# Ranking nanobody variants against a bacterial ribosome-associated protein

Target, a bacterial ribosome-associated protein: MREFKLSTEHIELVKLLKLLRIAQTGGHAKIIVEDGEVIRNGEPEFRKRAKLVKGDVLEIMGETIKIV

Starting binder, a nanobody (VHH): QVQLQESGGGLVQPGGSLRLSCAASGFLSDDDVMNWVRQAPGEGREWVSSIFWDTGRTYYADSVKGRFTIARDNVKNTLYLLMDSLKSDDTAVYYCARYSDGGEWTPNDYDSWGQGTQVTVSS

Backbone model:
């Protein structure tokens, strides 16, 4: 399990995917989200601009990422 | 703001079929994602299926794929879940739930929920 430390109150899902290098571009990130590849707290997250907060647990392409 | 009301639940034998309906009162927009979520007694909720209201793209949990079909009727503002080959593990209260990609600032939950409809599969 990886941890991602927030420096602010939240981070947008598309931005996180780019920062973690899971997506190369914003467009790539949006496709990943729309394809149901992001599982947030056990459920698919289809909102491209979802605001992730401390405590969120993401499962993306076999990786688990906790927002801290 | 959208109000959701489920119906169509009931008692069924394993291998049986049911069709759940979710009537939406109010306006559903092109940005809405409509969902079925279920909760068995003493367990957390489990996502079942989603449909993009605009495009009709559908997604299913692995546990129901090939057995359940989500559908929508844009004219009647109604969401459906067609359930075939039901198993005892499918016993739960089934909720329809909605959120919008352009919706209000809510960090991680559905914007609207129905009251739920009970599905019981017993042998």
């Amino acid at each position: 399990m990886r941890e991602f430390k927030l420096s602010t109150e939240h981070i947008e899902l598309v931005k996180l995917l780019k920062l973690l290098r899971i997506a190369q571009t914003g467009g790539h990130a949006k496709i990943i989200v729309e394809d149901g590849e992001v599982i947030r707290n056990g459920e698919p997250e289809f909102r491209k601009r979802a605001k992730l907060v401390k405590g969120d647990v993401l499962e993306i392409m076999g990786e688990t990422i906790k927002i801290v | 703001q959208v109000q959701l009301q489920e119906s169509g639940g009931g008692l069924v034998q394993p291998g049986g079929s049911l069709r759940l309906s979710c009537a939406a009162s109010g306006f559903l927009s092109d940005d809405d994602v409509m969902n079925w979520v279920r909760q068995a007694p003493g367990e957390g909720r489990e996502w079942v299926s989603s449909i993009f209201w605009d495009t009709g793209r559908t997604y299913y949990a692995d546990s129901v794929k090939g057995r359940f079909t989500i559908a929508r009727d844009n004219v009647k503002n109604t969401l459906y879940l067609l359930m075939d080959s039901l198993k005892s593990d499918d016993t739960a209260v089934y909720y329809c739930a909605r959120y919008s990609d352009g919706g209000e600032w809510t960090p991680n939950d559905y914007d609207s929920w129905g009251q739920g409809t009970q599905v019981t599969v017993s042998s």

The site includes a target loop carrying Glu43, Pro44, Phe46 and the basic residues Arg47, Lys48, Arg49 and Lys51. Nearby are Glu34 and Asp35 on a helix and Arg40 on a strand.

At the start, the binder's CDR2 loop gathers Ser50, Phe52 and Tyr59 around target Phe46, while its Arg57 forms a salt bridge with target Asp35. Framework residues Arg45 and Trp47 meet target Glu43, and CDR3 faces the basic residues. Numbering is sequential along each chain and follows no antibody scheme.

All structures and changes in binding described here are computed predictions, not measurements. Each design is built from and compared with the best so far, called the template.

## M34L

What happens when leucine replaces Met34 in the binder's CDR1?

Result: Predicted stability is essentially unchanged. Neither hydrophobic side chain keeps up a contact with the target, which probably explains why. The starting design remains the template.

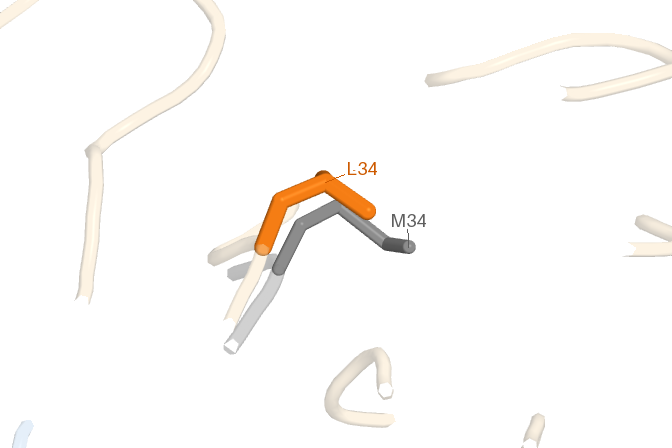
M34L, with the old side chain gray and the new one orange; target residues, otherwise blue, are too distant to appear. Throughout, dashed lines are the polar contacts of just the one model drawn; the text goes by what most predictions agree on, which may be fewer bonds.

## W105S and P107S

How does the complex respond to serines in place of both Trp105 and Pro107 in CDR3?

Result: The pair is predicted to stabilize the complex greatly. Binder Trp105 rests against target Lys51, whereas Ser105 hydrogen-bonds with it, backbone to backbone. Binder Pro107 only grazes target Arg40, while the Ser107 backbone bonds to target Arg47. Binder Glu104 also gains a salt bridge with target Arg49, although binder Tyr110 loses its hydrogen bond to target Glu43.

Removing a bulky ring and a rigid proline may let CDR3 fit its backbone to the target, but neither change can be credited alone. This design becomes the template.

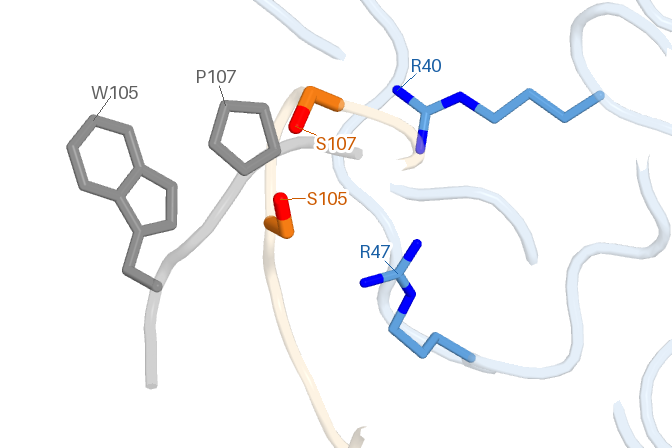
W105S and P107S near target Arg40 and Arg47, with the old binder laid onto the new pose.

## F52L

What is the effect of trading Phe52 in CDR2 for leucine?

Result: F52L is predicted to destabilize the complex severely. The template's ring lies against target Glu34 and Phe46, but the variant has no reliable placement. Leucine, though hydrophobic, may be a poor substitute for a flat aromatic surface. Phe52 stays.

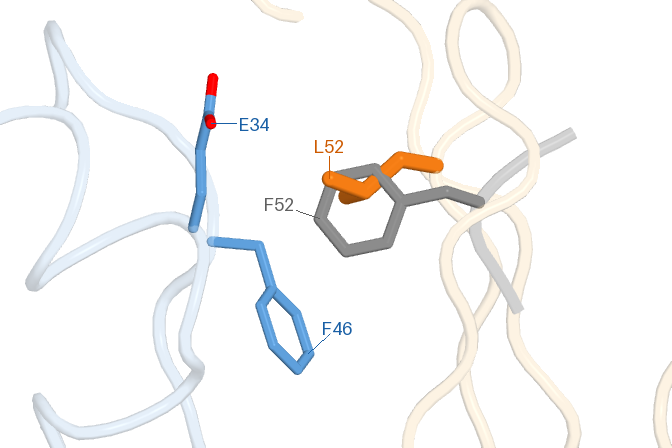
F52L beside target Glu34 and Phe46.

## S100K

How does lysine fare in place of binder Ser100?

Result: A large destabilization is predicted, and the template stands. Ser100 makes only glancing contact with target Arg47. A long, positive side chain might crowd CDR3 or repel that arginine, but the variant's modelled position is too uncertain to tell.

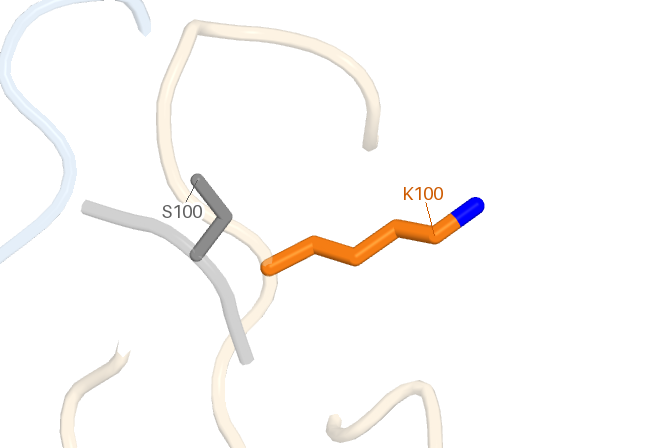
S100K laid onto the earlier design's pose, with no target residue near enough to draw.

## Y99V and E104A

What if binder Tyr99 becomes valine and Glu104 becomes alanine?

Result: Together they are predicted to destabilize the complex strongly. Tyr99 lies against target Phe46 and Arg47 and hydrogen-bonds to the Phe46 backbone, while valine keeps only the Arg47 contact. Glu104 forms salt bridges with target Arg49 and Lys51, which alanine cannot do. Packing and charge pairing are lost together, so this design cannot separate their costs. Neither change is kept.

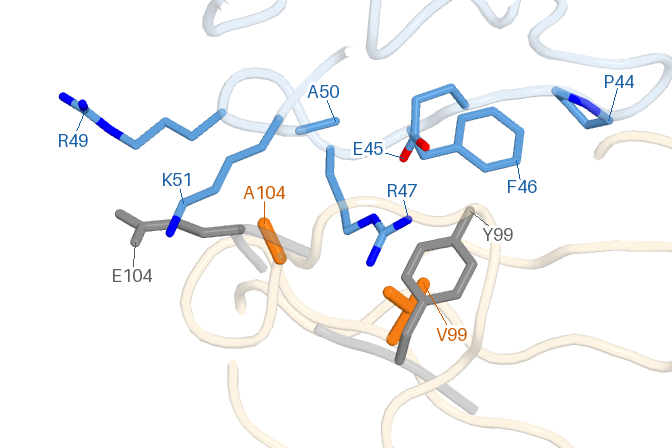
Y99V and E104A with the target loop, including Phe46, Arg47, Arg49 and Lys51.

## G103Y

What follows from replacing Gly103 in CDR3 with tyrosine?

Result: The change is predicted to destabilize the complex and is dropped. Glycine skims target Arg47, Arg49 and Ala50, while the much larger tyrosine merely brushes Arg47. The backbone pairing of binder Asp101 with target Lys48 also disappears. Glycine may allow a loop shape that tyrosine disfavors.

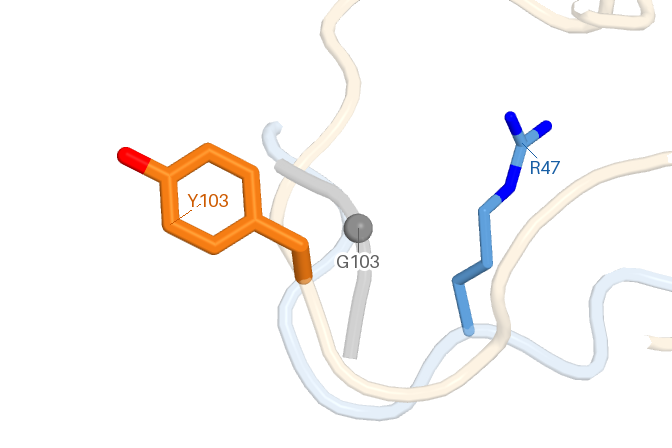
G103Y near target Arg47.

## Y110N

How does asparagine compare with tyrosine at binder position 110?

Result: The complex is predicted to be far less stable, so Tyr110 stays. The variant cannot be placed on the target with confidence. Since the template's tyrosine only grazes target Glu43, its contacts do not explain so large a loss.

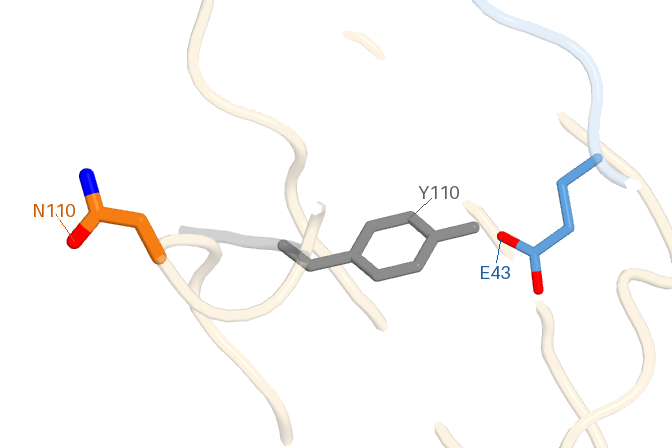
Y110N near target Glu43, with the variant laid onto the earlier design's pose.

## G102D

Does it matter if binder Gly102 becomes aspartate?

Result: The change is predicted to be about neutral. Both residues touch target Arg49 only lightly, so the added negative charge finds no salt bridge. Binder Tyr110 regains its hydrogen bond to target Glu43 without evident benefit, and the template is unchanged.

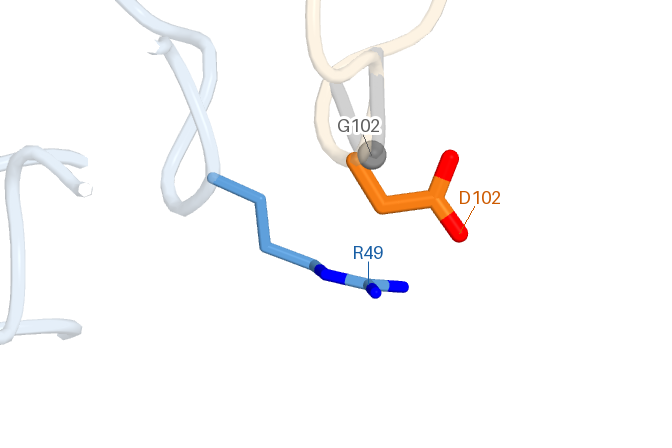
G102D near target Arg49.

## T106Y and Y110R

What comes of changing binder Thr106 to tyrosine and Tyr110 to arginine?

Result: This pair is predicted to destabilize the complex greatly. Tyr106 keeps threonine's contacts with target Arg40, Lys51 and Val53 and adds packing against target His10. Arg110 forms a salt bridge with target Glu43, but binder Arg45 loses its own, and binder Tyr99 loses its bond to the target Phe46 backbone. The two arginines may compete for one carboxylate, though neither change is tested alone. Both are discarded.

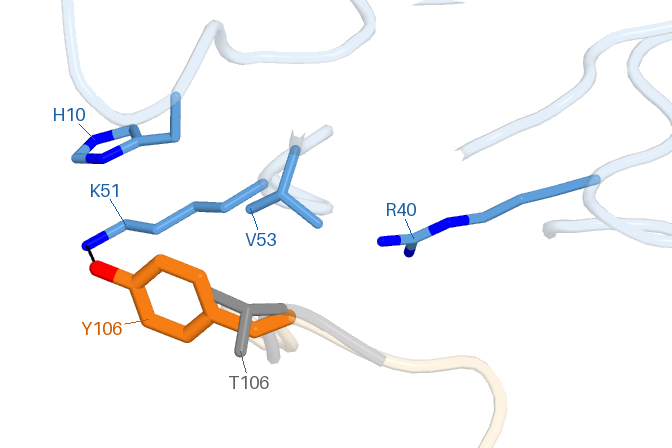
T106Y among target His10, Arg40, Lys51 and Val53.

## V33I

What does isoleucine do in place of Val33 in CDR1?

Result: It is predicted to destabilize the complex. Both side chains sit against target Phe46, but with isoleucine, binder Phe52 loses its packing against target Glu34 and binder Tyr99 loses its bond to the Phe46 backbone. The extra carbon may displace neighbors in an already snug cluster. Valine is retained.

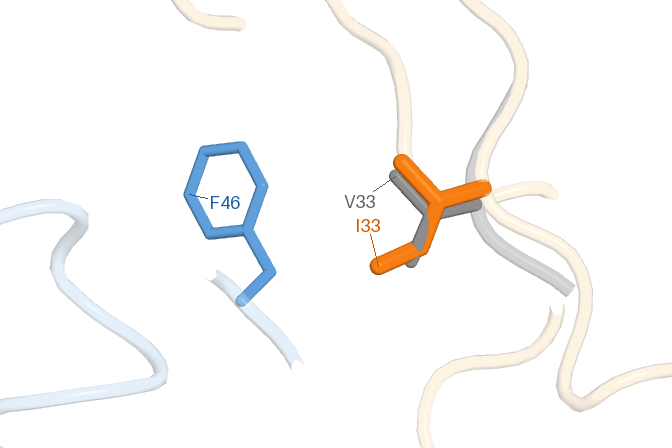
V33I beside target Phe46.

## F52H

How does histidine perform in place of binder Phe52?

Result: Strong destabilization is predicted, and Phe52 again stays. As with leucine, no dependable bound arrangement emerges. Histidine is aromatic but smaller and more polar, so the two variants suggest that the surface at target Glu34 and Phe46 prefers a ring that is also hydrophobic.

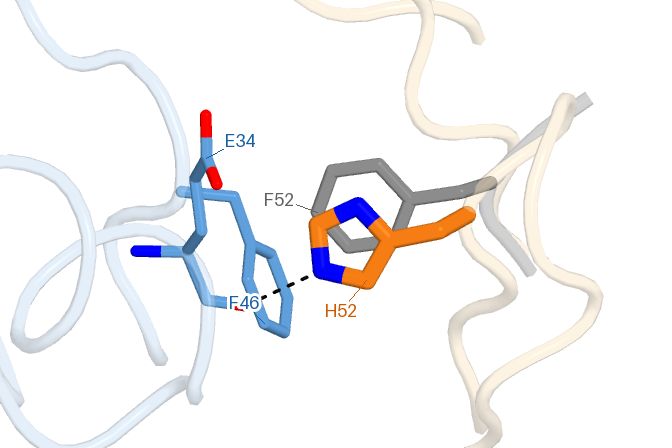
F52H beside target Glu34 and Phe46.

## N108D

What happens when the amide of binder Asn108 becomes an acid?

Result: Predicted stability stays about level, and the template stands. Aspartate still lies against target Arg40 and hydrogen-bonds to target Asn41, but loses the bond to the Arg40 backbone. New contacts from binder Ser107 to target Arg40 and from binder Thr106 to target His10 may compensate.

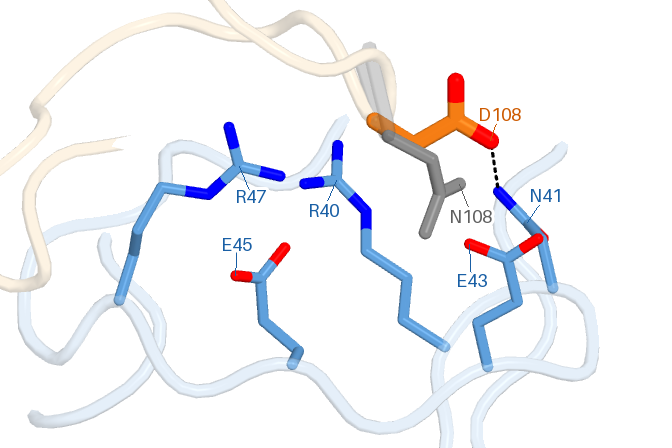
N108D with target Arg40, Asn41, Glu43, Glu45 and Arg47.

## E104A

What does alanine at binder position 104 do on its own?

Result: E104A is predicted to destabilize the complex and is not kept. Alanine contacts target Lys51 but gives up the salt bridges to it and to target Arg49, so the lost charge is a likely cause. The earlier pairing with Y99V fares worse, suggesting that valine adds a cost in that setting.

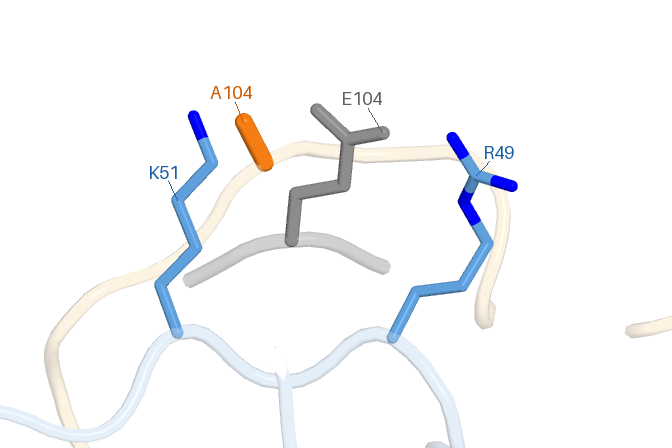
E104A near target Arg49 and Lys51.

## E104D

And if binder Glu104 becomes aspartate?

Result: Little difference in stability is predicted, so glutamate stays. The shorter acid loses both salt bridges, while its backbone bonds to target Arg47 and binder Asp101 gains packing against target Arg47 and Lys48. Set beside alanine, this suggests that a negative charge near the basic loop matters more than any particular salt bridge, although the new contacts may also help.

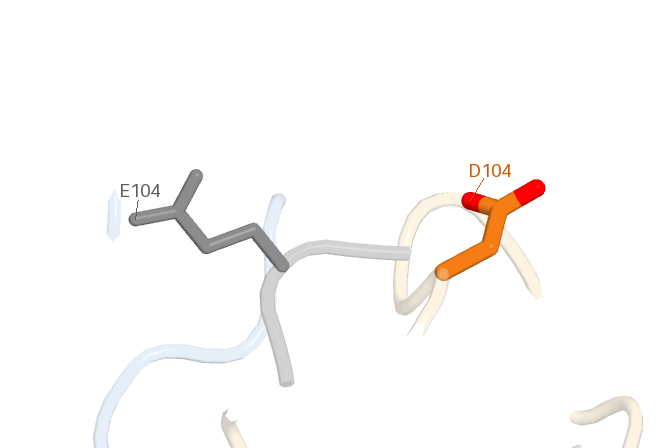
E104D, with the old binder laid onto the new pose and no target residue near enough to draw.

## D109H

What is the consequence of replacing binder Asp109 with histidine?

Result: The change is predicted to destabilize the complex sharply. The Asp109 backbone hydrogen-bonds to target Arg47, which histidine hardly reaches, and binder Asp101 loses its backbone pairing with target Lys48. A small acidic residue may help hold CDR3 in shape beside this basic surface. Asp109 remains.

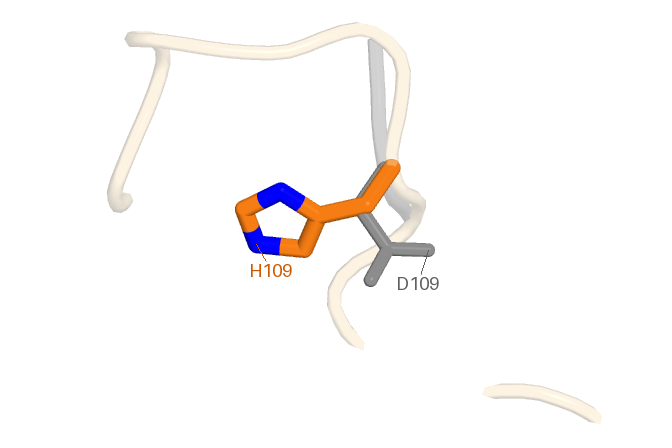
D109H, with no target residue near enough to draw.

## S107Q

How does glutamine compare with serine at binder position 107?

Result: Glutamine is predicted to destabilize the complex, so serine is retained. The backbone bond to target Arg47 gives way to faint contacts with target Arg40 and Arg47, and binder Asn108 loses its hydrogen bonds to target Arg40 and Asn41. A small side chain probably lets this stretch sit closer.

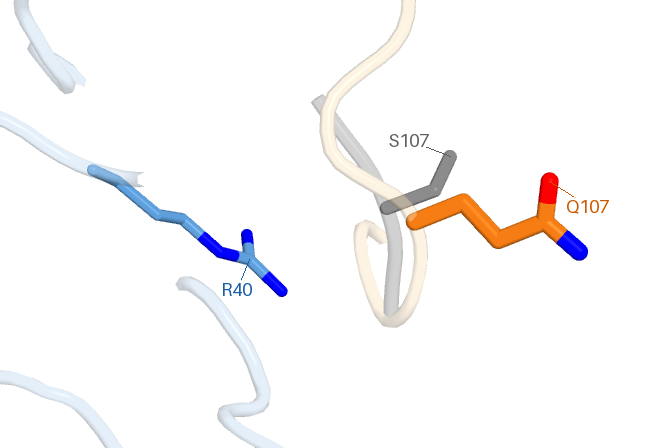
S107Q near target Arg40.

## D101R

What happens when arginine reverses the charge of binder Asp101?

Result: D101R is predicted to stabilize the complex. Aspartate holds target Lys48 through a salt bridge and a backbone hydrogen bond. Arginine instead forms a salt bridge with target Glu34 and lies against target Phe46, so its length seems to offer both charge pairing and packing.

Binder Arg57 and Tyr110 gain hydrogen bonds to target Glu34 and Glu43, respectively. The gains apparently outweigh the losses, which include the bond from binder Ser107 to target Arg47. This design becomes the template, with both earlier serines carried forward.

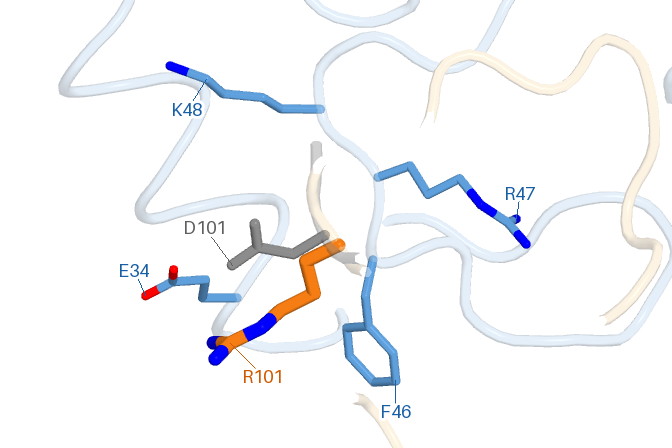
D101R with target Glu34, Phe46, Arg47 and Lys48.

## Y99F and R101Y

How does the binder fare with phenylalanine for Tyr99 and tyrosine for Arg101?

Result: A large destabilization is predicted. Phe99 preserves the packing against target Phe46 and Arg47 but has no hydroxyl to bond to the Phe46 backbone. Tyr101 only brushes the target, giving up arginine's salt bridge and packing. Binder Phe52 and Arg57 also lose contacts with target Glu34. A looser hold on the helix may contribute, but the two changes are not separated here, and neither is kept.

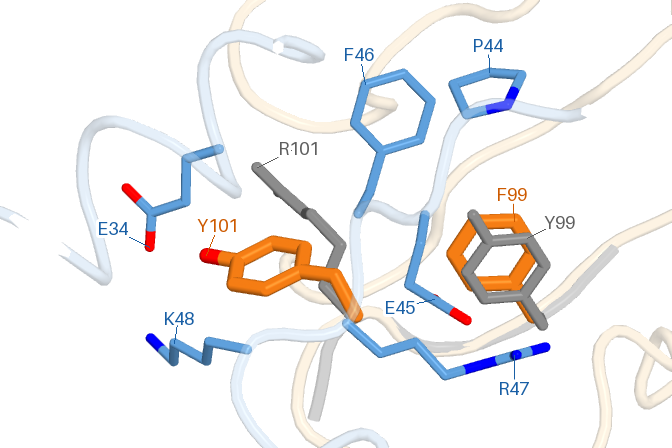
Y99F and R101Y with target residues including Glu34, Phe46, Arg47 and Lys48.

## Y99I

What is the effect of isoleucine in place of binder Tyr99?

Result: Y99I is predicted to stabilize the complex and joins the template. Isoleucine stays against target Arg47 but gives up tyrosine's contacts with target Phe46. Binder Ser50 now meets Phe46, binder Arg57 lies against target Asp35, and binder Ser105 hydrogen-bonds to target Arg47. A like-charge approach between binder Glu104 and target Glu12 disappears, as do hydrogen bonds from binder Asn108 and Asp109.

The benefit may come from this wider resettling. Valine makes the same direct contact in a design that fares poorly, but that design also carries E104A and lacks Arg101.

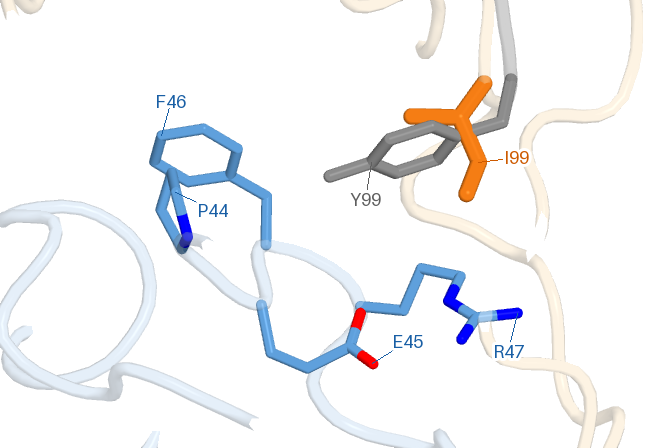
Y99I with target Pro44, Glu45, Phe46 and Arg47.

## The design with Y99I, D101R, W105S and P107S

The best design overall carries these four changes and is predicted to form a far more stable complex than the starting nanobody, with a confidently modelled interface.

Its sequence: QVQLQESGGGLVQPGGSLRLSCAASGFLSDDDVMNWVRQAPGEGREWVSSIFWDTGRTYYADSVKGRFTIARDNVKNTLYLLMDSLKSDDTAVYYCARISRGGESTSNDYDSWGQGTQVTVSS

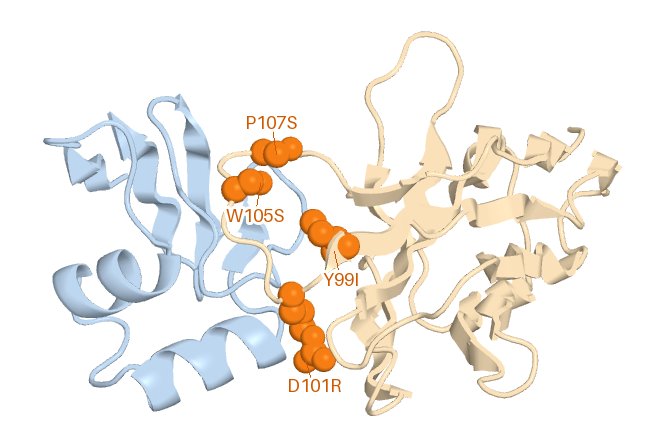
The whole final complex, with the target pale blue, the binder pale orange and the side chains that differ from the start as orange spheres.

## What this target wants from a binder

The predictions favor a snug enclosure of target Phe46 by binder Val33, Ser50, Phe52, Tyr59 and Arg101, with a hydrophobic aromatic ring at 52. Arg101 can also reach target Glu34, though that salt bridge is absent from the final model. Around this core, binder Arg57 pairs with target Asp35, while binder Arg45, Trp47 and Tyr110 engage target Glu43.

Along CDR3, they favor isoleucine at 99 in the presence of Arg101, glycine at 103, and acids at 104 and 109. Serines at 105 and 107, introduced together, appear to suit backbone hydrogen bonding to the target, while binder Thr106 and Asn108 hold the region around target Arg40. Binder positions 34, 102 and 108 tolerate the substitutions tried.

The predictions disfavor added bulk at binder positions 33, 100, 103 and 107, loss of the acid at 104 or 109, and the tested designs that replace Phe52 or Tyr110. An added contact is no guarantee of better predicted binding, because it can come at the expense of its neighbors.